Researcher: The target is a nonstructural protein from unclassified Microviridae, possibly a single domain: MIIVSIKDLVADSFFEPKISANEAAAKRDFKLITTQPSDSLLYQRAEDFQMWKLGTWDNRTGTITMEPKLLEQGVKNDLRKQN

The starting nanobody, numbered sequentially, is: QVQLQESGGGLVQAGGSLRLSCAASGRTDSIYYMGWFRQAPGTEREFVAAIKWNGGPPYYADSVKGRFTISIDKAKNTVYLQMNSLKPEDTAVYYCAATTSINGLSPIDYWGQGTQVTVSS

The two are predicted to dock like this:
């Protein structure tokens, strides 16, 4: 399993980390939250956020290995489509 | 739980300035972001600006960057929107907004009643 976090480029800080099954799942979840219309900053300012892999978590041994990697850059939404 | 009251709207000529205030009351220690949205007649409500309640750099819509400034006075539980170089297209009802969701993952939890800003040519 992997450890992931959303980076806020404006605040220059990471959200509280979460566990994801793999990189594809983390990318899919990030795209859903940043492209589904809502009042949240993650949609309204999607270009200010990034999904990051921080490392791996081995649930057999409890071992965390640091392996920081950019997974996905948020992309600006067309806010006119909020119908 | 949280109540928001806007003030400072009005009529102003193009190129002018206004300062909006939003006073928060109730469980204000639960607030994570404060911000402003606006809505012109016949349009969807649009994001204007946001700032973390406990401080940090602000977020702006591209249409207002360089003209509007959001700020907080935590001692007064108040967020401000300084609007400079106003244009007729800034005419709208301005709503104060607050969310208690950590990391901004959920929609806005609380809205004010709105204050009208009218910018004439």

Everything said here about structures and binding is computed, not measured.

The first candidate is N103→L in the binder's CDR3, where the asparagine rests against target F15. What happens?

Modeller: Computed binding goes down. The candidate has no reliable pose, so it is unclear why leucine fails to suit an aromatic neighbour.

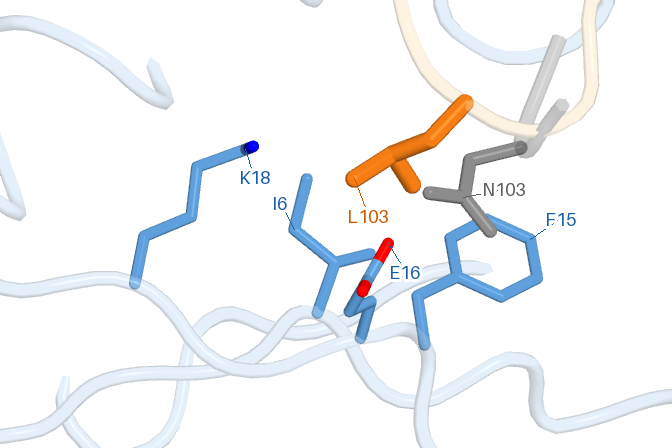
N103→L near target F15 and E16, with the old side chain gray, the new one orange and target residues blue. Only one of the repeated predictions is pictured each time, with dashes for its possible hydrogen bonds; the text goes by what most predictions agree on, which may be fewer bonds.

Researcher: What about Y59→A in CDR2? The tyrosine hydrogen-bonds to target D8 and lies against V10 and L41.

Modeller: It is far less likely to bind, by the model, and cannot be placed confidently. Alanine offers neither a ring nor a side-chain hydrogen bond, which probably leaves this site unfilled.

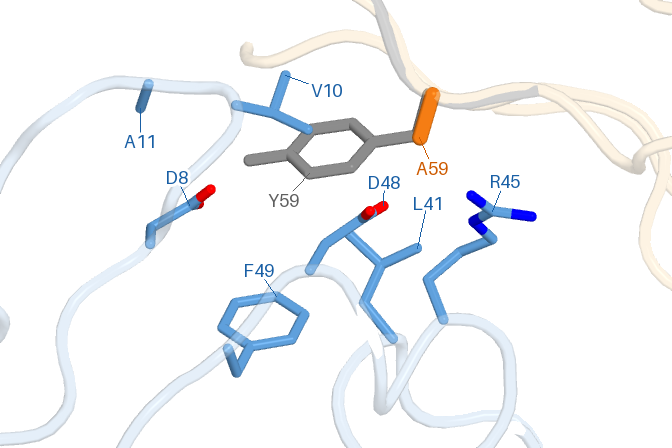
Y59→A on the parent's pose, with target D8, V10 and L41.

Researcher: Next come S106→N and I108→M in CDR3. The serine grazes target S40, and the isoleucine leans on D39.

Modeller: Computed binding hardly moves, so the parent sequence stays. Each new residue keeps its predecessor's contact, suggesting some tolerance at these positions.

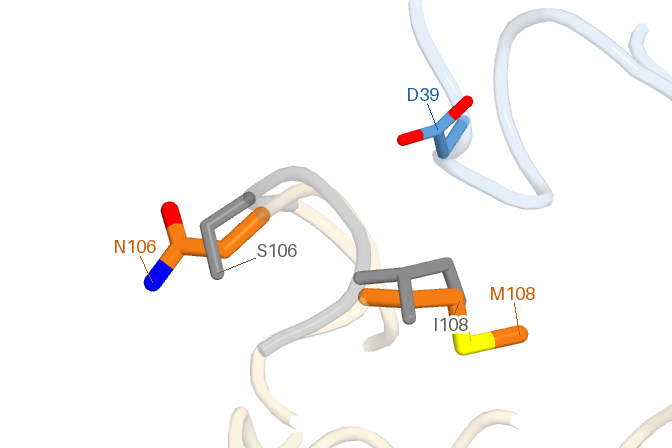
S106→N and I108→M, with target D39.

Researcher: And Y59→N, at the tyrosine that meets target D8, V10 and L41?

Modeller: Computed binding drops steeply, and the pose is uncertain. Asparagine can form hydrogen bonds, but presumably lacks the ring's reach and broad surface.

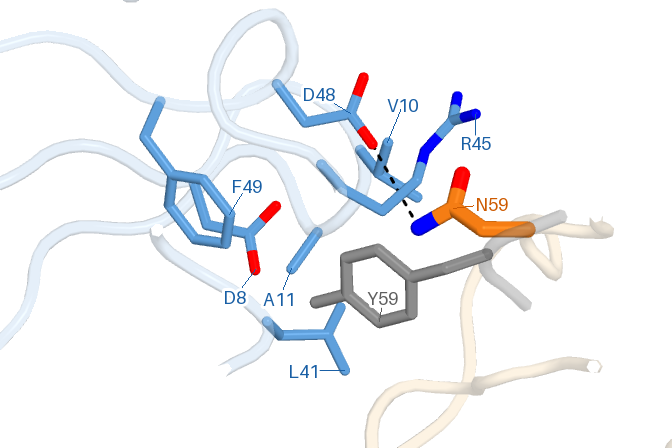
Y59→N, with target D8, V10 and L41.

Researcher: Binder P57 in CDR2 sits against target V10. How does P57→A fare?

Modeller: By the model, it is less likely to bind. No dependable pose emerges, but alanine may give up both nonpolar contact and proline's restraint on the loop.

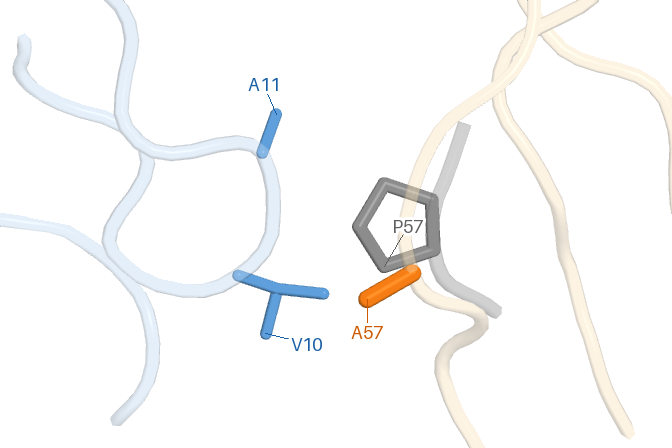
P57→A, with target V10 and A11.

Researcher: What if that proline beside target V10 becomes glutamate, P57→E?

Modeller: Computed binding falls here too, again without a trustworthy pose. Since both a small and a charged replacement do worse, proline's own shape probably matters.

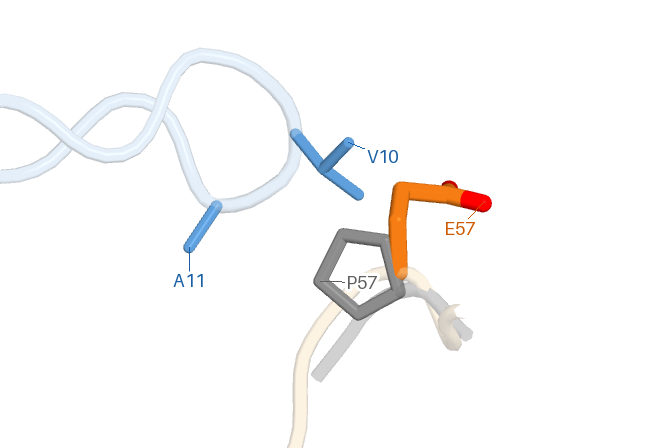
P57→E, with target V10 and A11.

Researcher: How about S106→E, where the binder only brushes target S40?

Modeller: It is about as likely to bind, by the model, and is not kept. Glutamate also just brushes S40, which may explain the tolerance. Binder G104 gains a backbone hydrogen bond to S40, without evident benefit.

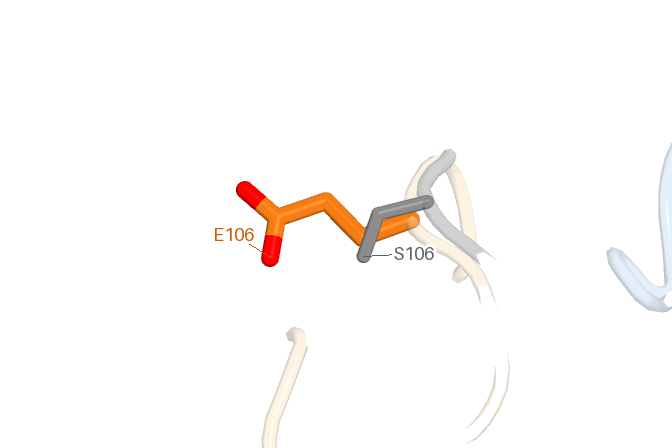
S106→E, with no target residue close enough to be drawn.

Researcher: Now Y59→H, replacing the tyrosine that bonds to target D8 and touches V10 and L41?

Modeller: Computed binding goes up, and this becomes the parent sequence. Histidine hydrogen-bonds to both D8 and D48 of the target, keeps V10 and L41, and adds F49. Its compact ring, with two nitrogens, seems suited to a site mixing acidic and nonpolar groups.

Elsewhere, binder Y33 bonds to target D8, binder R45 forms a salt bridge with target D39, and binder Y32 meets target F15 as N103 leaves it.

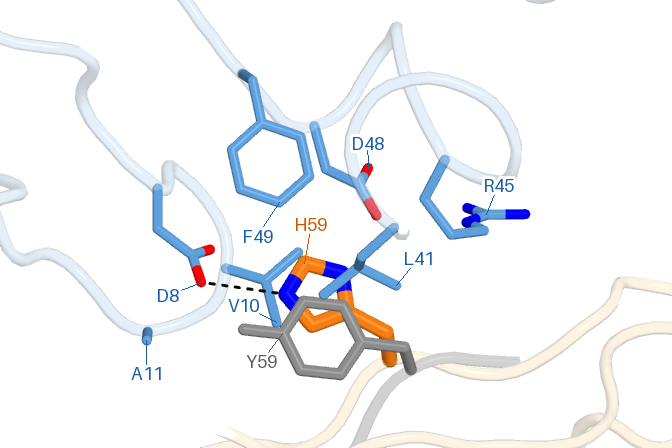
Y59→H, with target D8, V10, L41, D48 and F49.

Researcher: With that histidine bonded to target D8 and D48, what does H59→K do?

Modeller: The candidate is much less likely to bind, by the model, and has no credible pose. Positive charge alone apparently cannot satisfy those aspartates. Alongside alanine and asparagine, this points to a need for a ring.

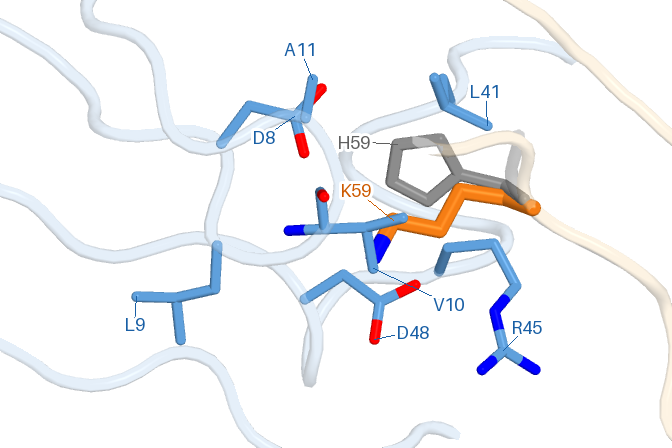
H59→K on the parent's pose, with target D8, L41 and D48.

Researcher: Binder L105 in CDR3 now touches target I6, F15, I33 and L42. What follows from L105→N?

Modeller: Computed binding is roughly unchanged, and leucine stays. Asparagine retains only I33, so this nonpolar patch may contribute less than its contacts suggest.

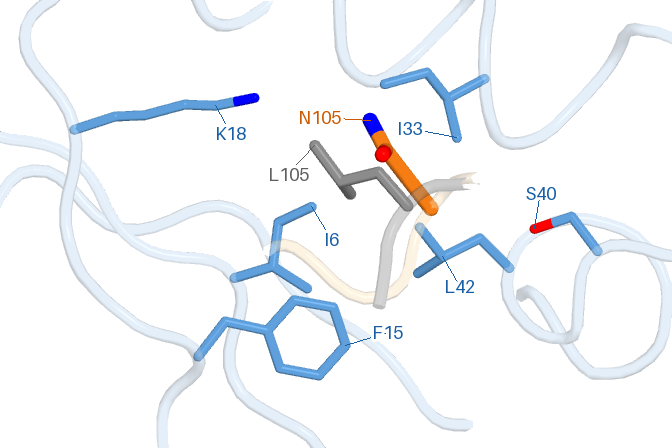
L105→N, with target I6, F15, I33 and L42.

Researcher: In CDR1, consider Y32→R with Y33→K. Both tyrosines touch target F15, and Y33 also meets L41 and bonds to D8.

Modeller: Computed binding goes sharply down, with no convincing pose. Flexible, charged chains probably cover F15 and L41 poorly, though neither change can be blamed individually.

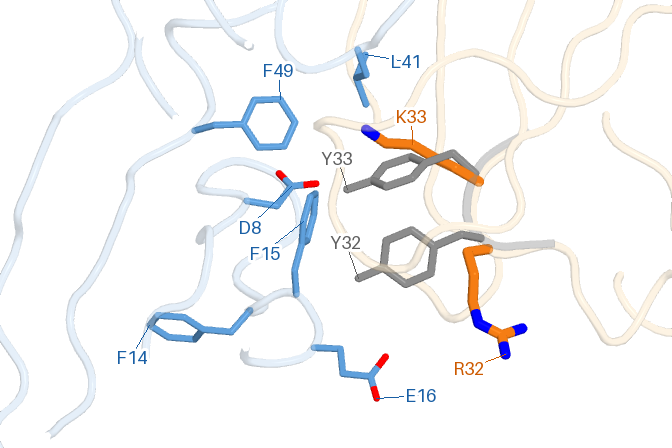
Y32→R and Y33→K on the parent's pose, with target D8, F15 and L41.

Researcher: What about P107→G in CDR3, where proline skims target S40?

Modeller: This one is more likely to bind, by the model, and becomes the parent sequence. Glycine itself only skims target D39 and S40, but binder I108 gains a backbone hydrogen bond to D39. Extra flexibility may let the loop settle there.

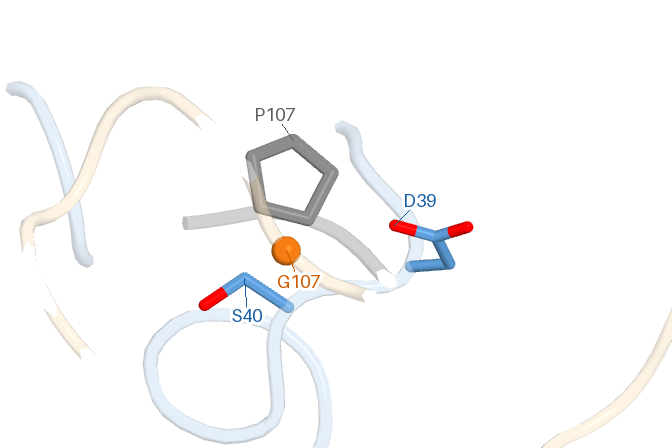
P107→G, with target D39 and S40.

Researcher: Binder K52 in CDR2 rests on target A11. And K52→Y?

Modeller: Computed binding holds about level, so lysine remains. Tyrosine keeps A11 and bonds to target D8. Meanwhile binder Y33 loses D8 and F15 and bonds to the backbone of target L41, so gains and losses may cancel.

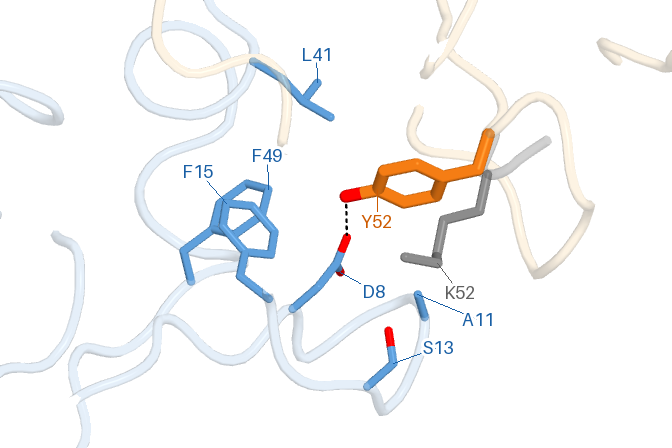
K52→Y, with target D8, A11, F15 and L41.

Researcher: Take H59→Y together with I102→S. The histidine bonds to target D8 and D48, while the CDR3 isoleucine lies against F15.

Modeller: Computed binding declines, and the pair is dropped. Tyrosine keeps target D8, V10 and L41 but misses D48 and F49, and serine finds no steady partner. Binder Y33 also loses target D8 and F15, although N103 regains F15. The earlier comparison at position 59 makes tyrosine the suspect, but serine's share is unresolved.

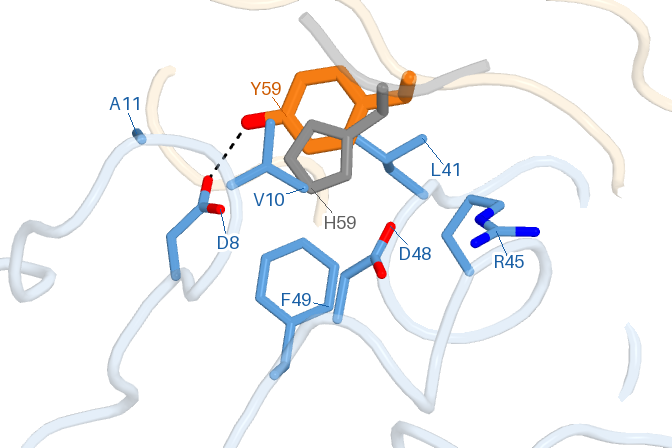
H59→Y, with target D8, V10, L41, D48 and F49.

Researcher: How do A50→Y and G104→L fare? The CDR2 alanine touches target L41, and the CDR3 glycine grazes I33 and L42.

Modeller: By the model, they make the nanobody far less likely to bind. Tyrosine keeps L41 and bonds to the backbone of target D39, while leucine only grazes I33. The contacts do not explain the drop; crowding or lost glycine flexibility could contribute.

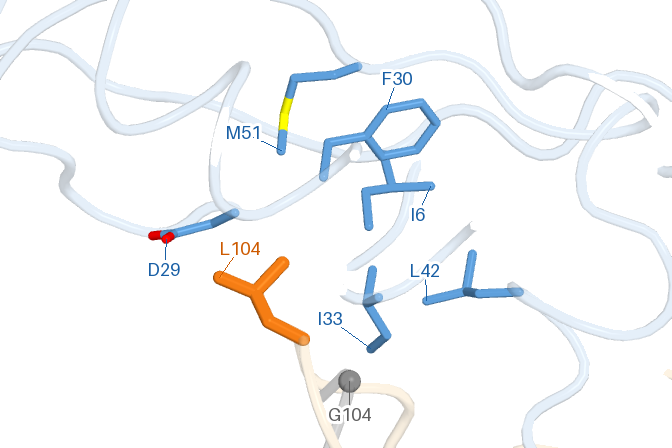
G104→L, with target I33 and L42.

Researcher: And I102→S with S106→G? In the parent sequence, I102 contacts target F15 and S106 brushes D39.

Modeller: Computed binding rises, and both changes enter the parent sequence. Serine 102 hydrogen-bonds to target E16, including backbone to backbone. Glycine lightly touches target S40, and binder L105 reaches target K18. A looser loop may bring serine's hydroxyl to the glutamate, but the credit cannot be divided.

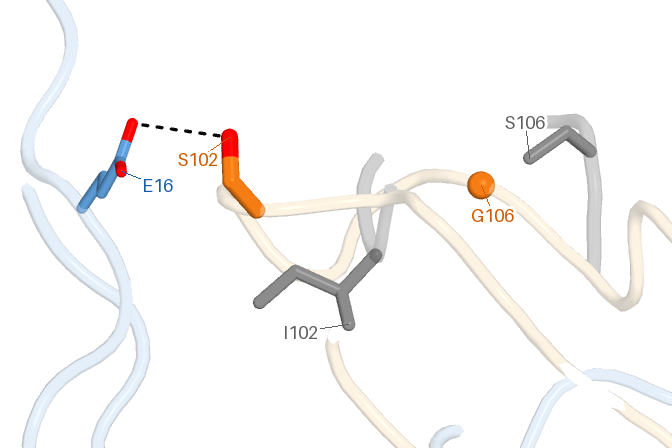
I102→S and S106→G, with the earlier binder laid onto the new pose and target E16 drawn.

Researcher: What of P58→A with I108→V? The CDR2 proline skims target V10, and the isoleucine lies against D39 and bonds to it through its backbone.

Modeller: The candidate is more likely to bind, by the model, and both changes are kept. Alanine and valine preserve those contacts, while binder F37 loses target Q44. Nothing there accounts for the gain.

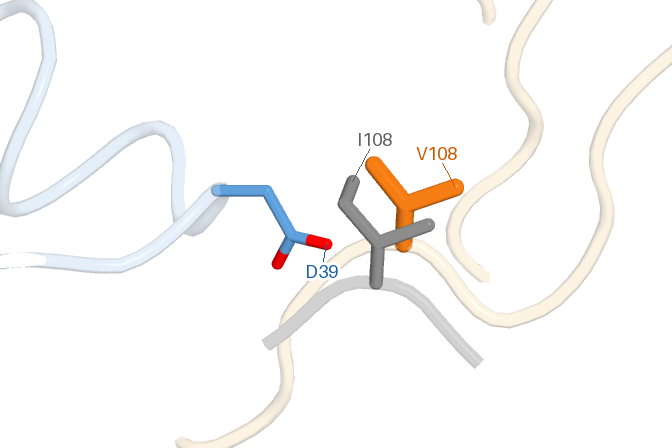
I108→V, with target D39.

Researcher: Which design comes out best overall?

Modeller: That last candidate, carrying P58→A, Y59→H, I102→S, S106→G, P107→G and I108→V. Its computed binding is far above the starting design's, and its predicted interface is confident.

Its sequence is: QVQLQESGGGLVQAGGSLRLSCAASGRTDSIYYMGWFRQAPGTEREFVAAIKWNGGPAHYADSVKGRFTISIDKAKNTVYLQMNSLKPEDTAVYYCAATTSSNGLGGVDYWGQGTQVTVSS

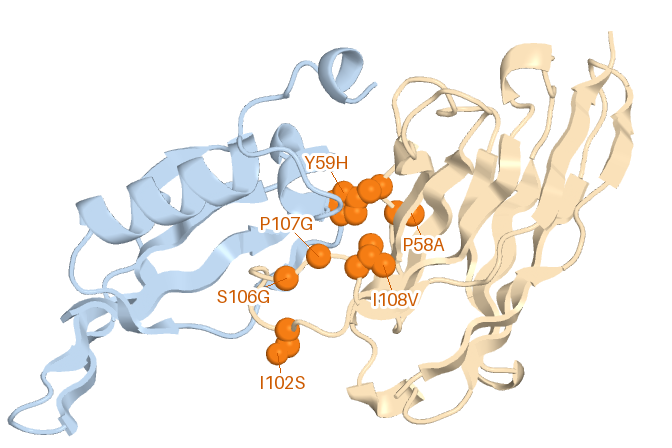
The final complex, with the target pale blue, the binder pale orange and side chains that differ from the start as orange spheres.

Researcher: So what does this target want from a binder?

Modeller: The predictions favor a ring at binder position 59, preferably histidine, bonding to target D8 and D48 amid V10, L41 and F49. They favor proline at 57 against target V10, and the tyrosine pair at 32 and 33 over F15 and L41.

In CDR3, they favor glycine at 107, with the backbone of 108 bonding to target D39, and serine at 102 facing E16 when paired with glycine at 106. Position 105 tolerates a polar residue.

The framework also takes part, though no candidate varies it. Binder F37 and W111 meet target D39, F47 covers L41, and D62 forms salt bridges with target R45 and K76.

The predictions disfavor alanine, asparagine or lysine at 59, alanine or glutamate at 57, leucine at 103, basic residues at 32 and 33 together, and added bulk at 50 and 104 together.